# Design review: a minibinder for an EthD family reductase

The target was an EthD family reductase from a Dehalococcoidia bacterium, possibly a single domain of the protein.

Target sequence: MLTDMKCLFVVMMDIDEDKEADFNRVYDEEHIPILLQVPGVIDAARFKTSTEGAPKYVAIYEVENADVPESDAFREASDIGEWAPKIRPFTKNRSRIIYERI

The starting binder had 78 residues: DDLEEIERILREGPLSPEKRRMAAFAFRVAKRYEKEKSISPRRLRRLFSLIRLAYRRFGNEELFRAFIRFYRSLRARQ

In silico complex, binder last:
């Protein structure tokens, strides 16, 4: 439930057109499932937009607190699989922002 | 027990560095789950998905069977 969320980790990015299919496949089938196992990661979902001036893709993670995205466990997990060697080098306009509930 | 068998395979098995890293991650997740008093059905499904992902990417039958036995035992305790 949105009303229960305490902290969000929001990651936005663009991807080279010729890598877009692999980007979506690896993100959804490998990267998210791995990150969901990190202590303090509660849930995750991905969205896309057609709004100009914004990165096309966003991943939103519900996390227990602001320390979770900066944890060693999160960094280690983010490097497992195809994401780091095959996808990450082709990502552009990346932002990583932590939001806490008021 | 099944976690001891997984650990043995990780230590002694013929795994590439990338396969070992994925399997070691899955092993740490399994150990954490094993210590928890109760585990939600949602988290059990996520563990099963992680085990299947590891098998699809690395293809080690002995390791996969050990993880599956662990999963079934864990599920039965809930």
């Amino acid at each position: 439930m949105l009303t229960d969320m305490k902290c969000l980790f929001v990651v936005m990015m663009d991807i080279d057109e010729d890598k877009e299919a692999d980007f979506n496949r690896v993100y959804d089938e490998e990267h998210i499932p791995i990150l969901l196992q990190v202590p303090g990661v509660i849930d995750a979902a991905r969205f896309k937009t057609s709004t100009e001036g914004a990165p096309k893709y966003v991943a939103i993670y519900e996390v227990e607190n602001a320390d979770v995205p900066e944890s060693d466990a999160f960094r280690e997990a983010s490097d497992i699989g195809e994401w780091a060697p095959k996808i990450r080098p082709f990502t552009k306009n990346r932002s990583r922002i932590i939001y806490e509930r008021i | 027990d099944d976690l001891e068998e997984i650990e043995r395979i990780l230590r002694e098995g013929p795994l590439s560095p990338e396969k070992r890293r994925m399997a070691a991650f899955a092993f740490r997740v399994a150990k954490r789950y094993e210590k928890e008093k109760s585990i939600s059905p949602r988290r059990l499904r996520r563990l099963f998905s992680l085990i299947r992902l590891a098998y699809r990417r690395f293809g080690n039958e002995e390791l996969f069977r050990a993880f599956i036995r662990f999963y079934r035992s864990l599920r039965a305790r809930q």

The site on the target comprised a helical stretch from E29 to Q37, the following P39, I42 and D43, and a helix and loop spanning E76 to E82. It mixed acidic side chains with nonpolar ones, and the binder met it with helices 2 and 3.

All structures and effects described here came from computation rather than experiment. Every mutation was made in the binder, and each design was compared with the baseline, the best design up to that point.

## 1. R46N and R57K

Together, R46N and R57K were computed to be strongly unfavorable. In helix 3, R46 had packed against target L36, hydrogen-bonded to Q37 and the I42 backbone, and formed a salt bridge with D43. The short, neutral asparagine kept only the L36 and Q37 contacts. K57 preserved the salt bridges to target E30 and E82, making position 46 the likelier source of the loss.

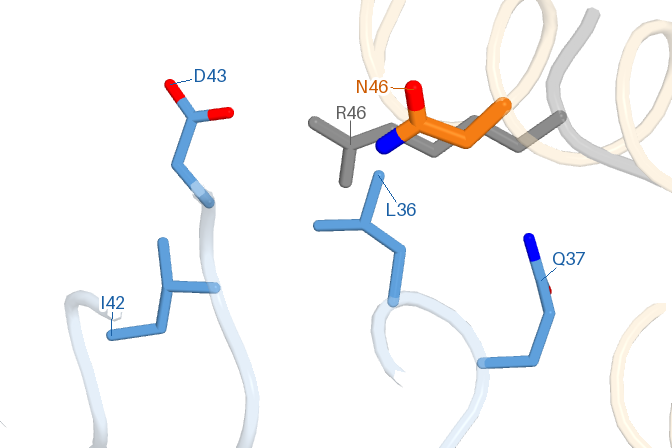
R46N is shown with target L36, Q37, I42 and D43, with the old side chain gray, the new one orange and target residues blue. Here and below, any dashes link polar atoms that lie close in one sampled model; the text counts only contacts that most of the models share.

## 2. R32V and R46Y

Combining R32V with R46Y was expected to reduce affinity sharply, and no reliable pose emerged. In helix 2, R32 had hydrogen-bonded to the backbone of target Q37 and rested against P39. Valine's side chain cannot donate that bond, and tyrosine lacks the charge R46 offered target D43, so either could have contributed.

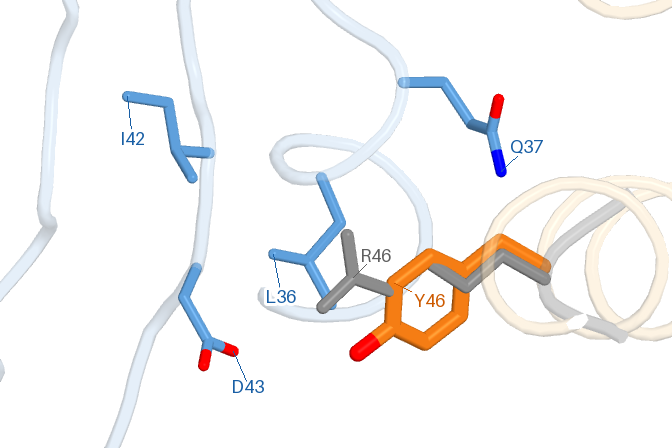
R46Y is overlaid on the earlier pose beside target L36, Q37, I42 and D43.

## 3. K19Q

K19Q was computed to be essentially neutral and was not kept. Neither residue at this helix 2 position made a steady contact with the target.

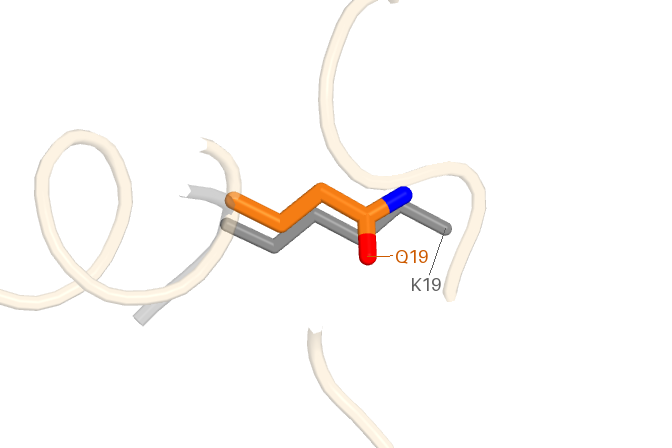
K19Q is shown with no target residue close enough to draw.

## 4. E12A and R57K

The E12A and R57K pair was expected to enhance affinity, and it became the baseline. K57 retained both salt bridges, to target E30 and E82, and added packing against E30. Position 12, in helix 1, stayed out of contact, although removing its negative charge may have suited the acidic site. Neither mutation was tested alone.

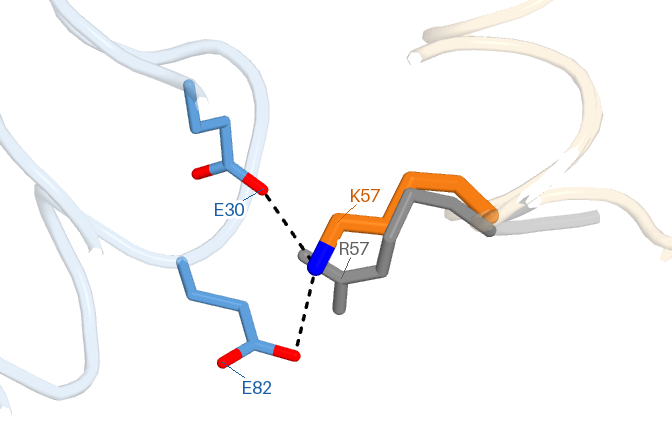
R57K is shown with target E30 and E82.

## 5. F25V and Y33D

A strongly unfavorable effect was computed for F25V with Y33D, and the binder's placement became uncertain. Both sat in helix 2, where F25 had spanned target I34, Q37, A77 and I80, and Y33 had hydrogen-bonded to Q37. Valine offers much less nonpolar surface, while aspartate is short and brings negative charge toward an acidic target.

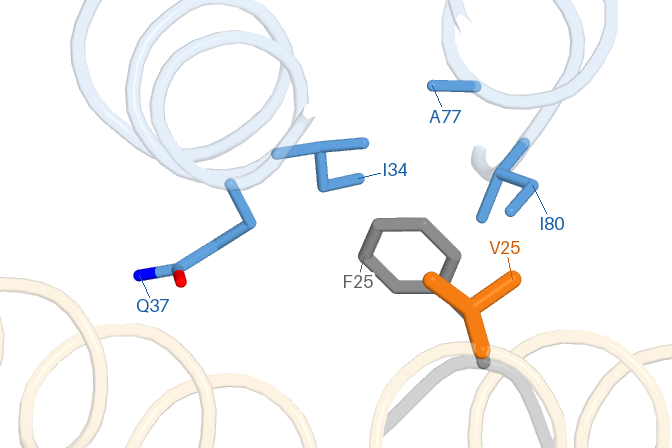
F25V is overlaid on the earlier pose beside target I34, Q37, A77 and I80.

## 6. R32K and L53K

R32K together with L53K was expected to reduce affinity greatly, leaving no dependable pose. Lysine kept the charge at position 32 but lacked the guanidinium group available for bonding to the target Q37 backbone. In helix 3, L53 had packed against target E30 and I34, and a charge beside that isoleucine may have been costly.

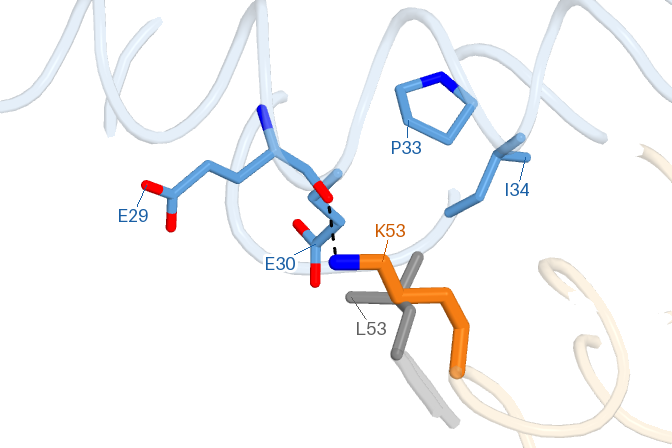
L53K is shown with target E29, E30, P33 and I34.

## 7. F64Y

F64Y was computed to be favorable and joined the baseline. Neither aromatic residue at this helix 4 position touched the target steadily, so the contacts did not explain the gain.

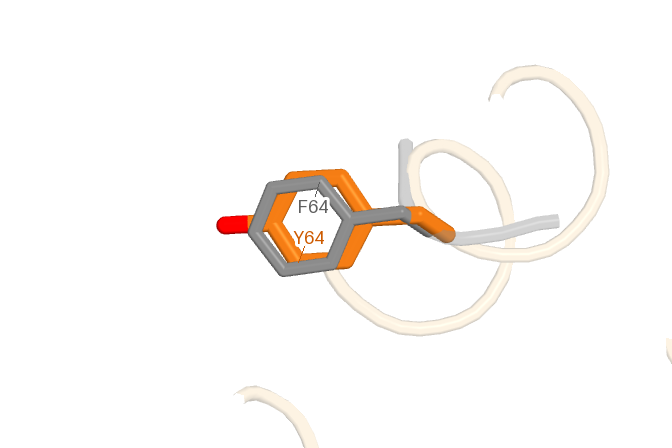
F64Y is shown with no target residue within drawing range.

## 8. R21E

Little change in affinity was expected from R21E, and the baseline stood. In helix 2, R21 had been lying against target D79. Glutamate instead packed on I80 and hydrogen-bonded to the G81 backbone, perhaps offsetting the packing lost by binder Y33 and K57. Position 21 apparently did not need a positive charge.

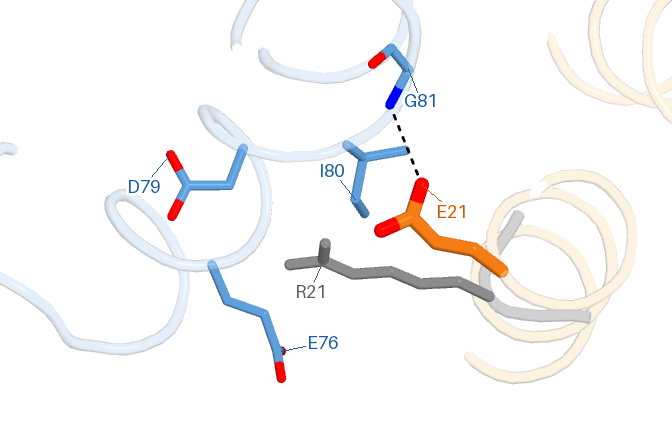
R21E is shown with target E76, D79, I80 and G81.

## 9. R42Y and L47H

The helix 3 pair R42Y and L47H was computed to be highly unfavorable, with no trustworthy pose. Tyrosine could not replace the salt bridge from R42 to target D43. L47 had only grazed target Q37, but a polar histidine there might have disturbed the binder's own packing.

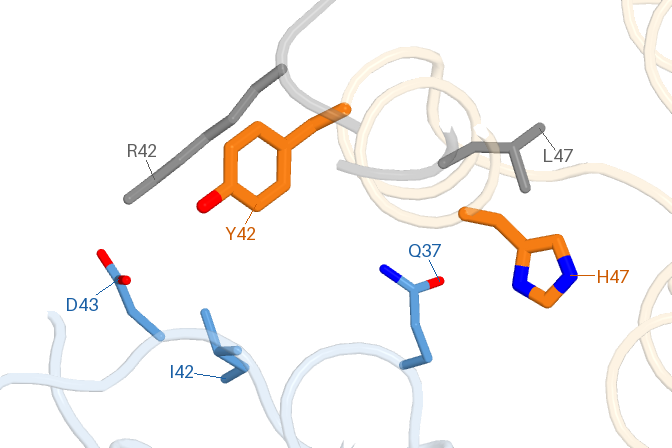
R42Y and L47H are shown with target Q37, I42 and D43.

## 10. R21K and M22R

With R21K and M22R, affinity was expected to fall steeply. In helix 2, M22 had packed against target I34 and I80. Arginine gave these up for a salt bridge to E30 and contact with G81, while binder K57 lost its own bridge to E30. K21 shifted from target D79 to I80. The new ion pair plausibly just displaced an existing one, at the cost of nonpolar packing.

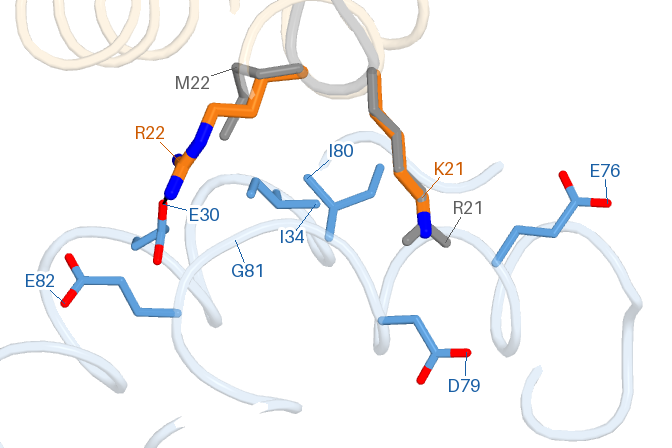
M22R and R21K are shown with target E30, I34, E76, D79, I80, G81 and E82.

## 11. R46N

On its own, R46N was computed to be strongly unfavorable. Asparagine again lost the hydrogen bond to the target I42 backbone and the salt bridge to D43. New contacts from binder R42 and R56 did not compensate. This design isolated the mutation and suggested that arginine's reach and charge mattered here.

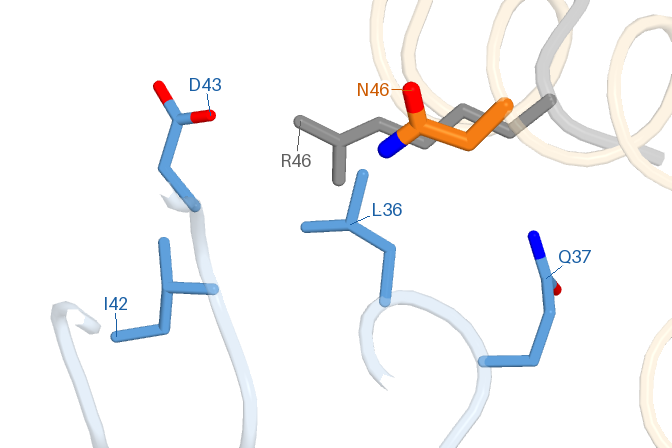
R46N is shown with target L36, Q37, I42 and D43.

## 12. R32K and L50E

A large reduction in affinity was expected for R32K with L50E, and the pose could not be established. In helix 3, L50 had packed against target Q37, so glutamate probably put a charge in a sheltered spot. R32K may again have weakened the bond to that residue's backbone, but its share remained unresolved.

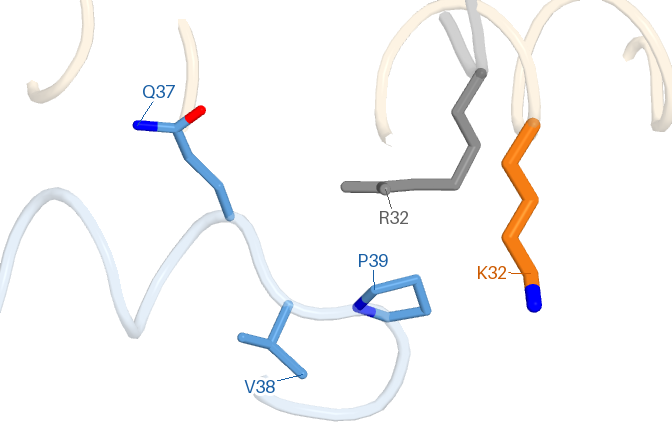
R32K is shown with target Q37, V38 and P39.

## 13. Y33L and R42L

Y33L plus R42L was computed to be very unfavorable. Y33 had packed against and hydrogen-bonded to target Q37, and R42 had paired with target D43. Neither leucine kept a steady contact, consistent with both positions needing long side chains with polar ends.

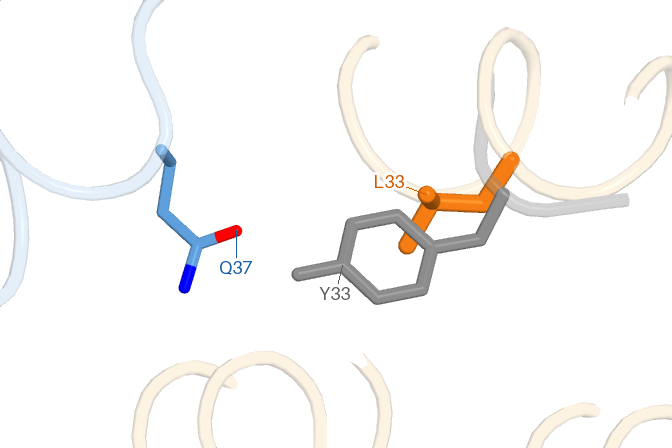
Y33L is shown with target Q37.

## 14. M22Y

M22Y was expected to reduce affinity substantially. Tyrosine kept methionine's packing on target I34 and I80, added packing on E30 and G81, and hydrogen-bonded to E30. Binder Y33 and K57, however, lost packing on target Q37 and E30, respectively. The contacts did not fully explain so large a drop. As with arginine here, a larger side chain reaching E30 may have unsettled its neighbors.

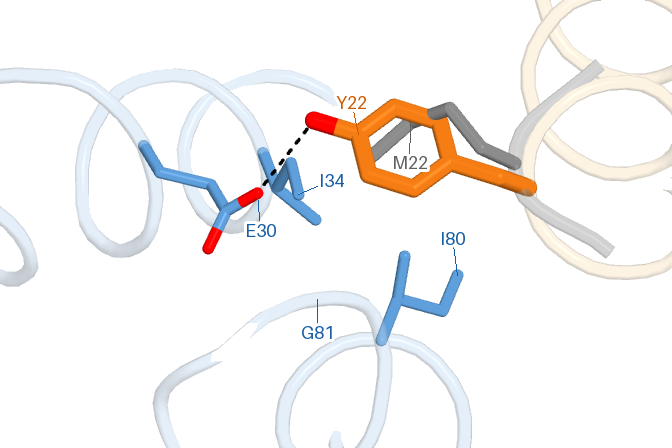
M22Y is shown with target E30, I34, I80 and G81.

## 15. S49T and A54V

A favorable effect was computed for S49T with A54V, both in helix 3, and the pair was carried forward. Serine had made no steady contact, whereas threonine, one methyl group larger, packed against target P33. Position 54 remained out of contact. Elsewhere, binder R21 gained packing on target I80 and binder R56 bonded to the target E29 backbone, while binder Y33 lost packing on Q37. The benefit could not be assigned to either mutation alone.

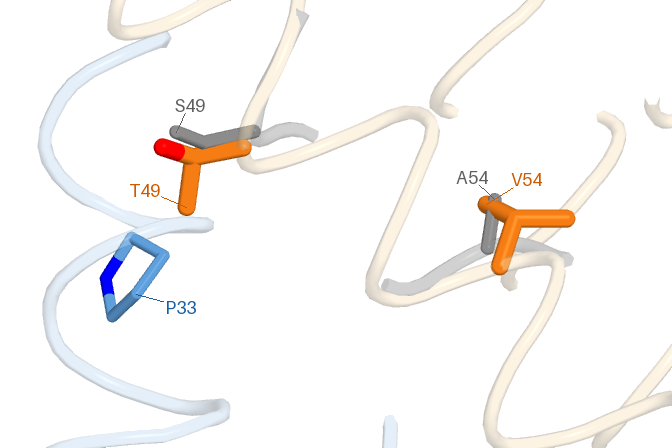
S49T and A54V are shown with target P33.

## 16. R32N and R46N

R32N combined with R46N was computed to be strongly unfavorable. N32 no longer reached target Q37 or P39, and N46 once more missed I42 and D43. Because R46N had been very costly alone, the additional effect of R32N was unclear.

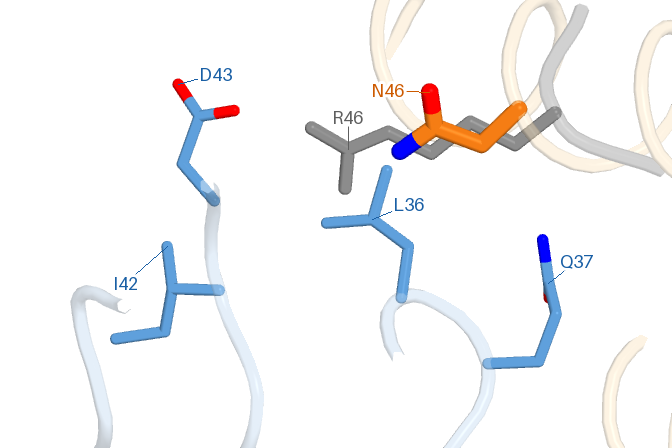
R46N is shown beside target L36, Q37, I42 and D43.

## 17. F25L

F25L was expected to reduce affinity. Leucine still packed against target I34 and I80 but lost Q37 and A77. Nonpolar character alone seemed insufficient, with the ring's breadth needed to cover the patch.

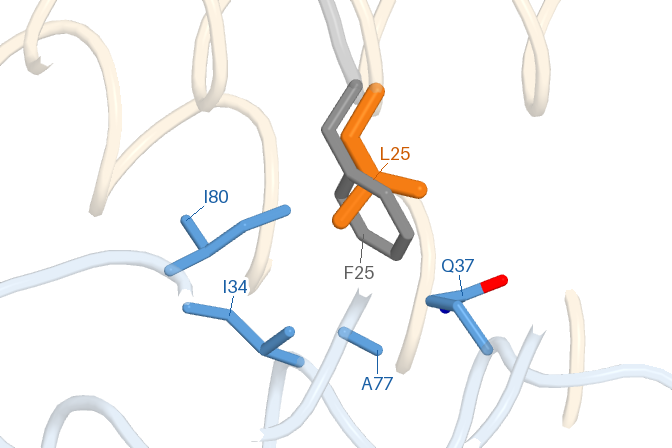
F25L is shown with target I34, Q37, A77 and I80.

## The final design and the target's preferences

Design 15 was the best overall, carrying E12A, S49T, A54V, R57K and F64Y. It was expected to enhance affinity greatly over the start, and its interface was predicted with confidence.

Final sequence: DDLEEIERILRAGPLSPEKRRMAAFAFRVAKRYEKEKSISPRRLRRLFTLIRLVYRKFGNEELYRAFIRFYRSLRARQ

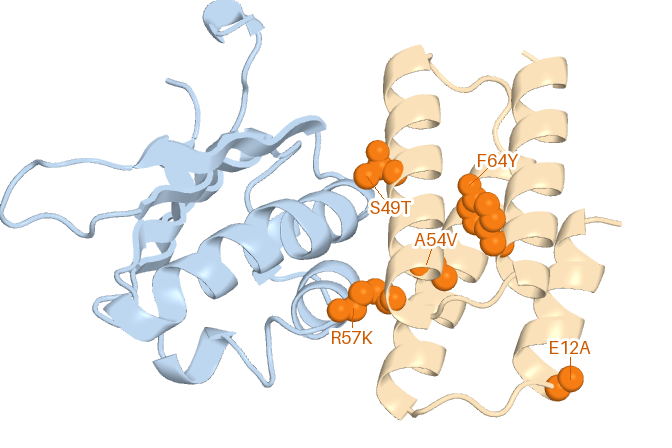
The final complex is shown with the target pale blue, the binder pale orange and side chains that differ from the start as orange spheres.

The predictions favored a nonpolar center, with binder F25 spread across target I34, A77 and I80, flexible M22 against I80, and L50 and L53 against Q37 and I34. Small, branched T49 extended the packing to target P33, and binder R32 and Y33 supplied hydrogen bonds to target Q37.

Around this center, the predictions favored long, positive binder side chains: R46 and R42 for target D43, K57 for E30 and E82, and, in the final model, R28 for E76. Single mutations gave the firmest support for keeping R46, F25 and M22, while binder positions 19 and 21 tolerated the individual changes tried.

The changes to avoid were shortening R46, shrinking F25 and enlarging M22. Paired mutations also argued, less conclusively, against charges at binder positions 50 and 53 and against replacing R32, Y33 or R42.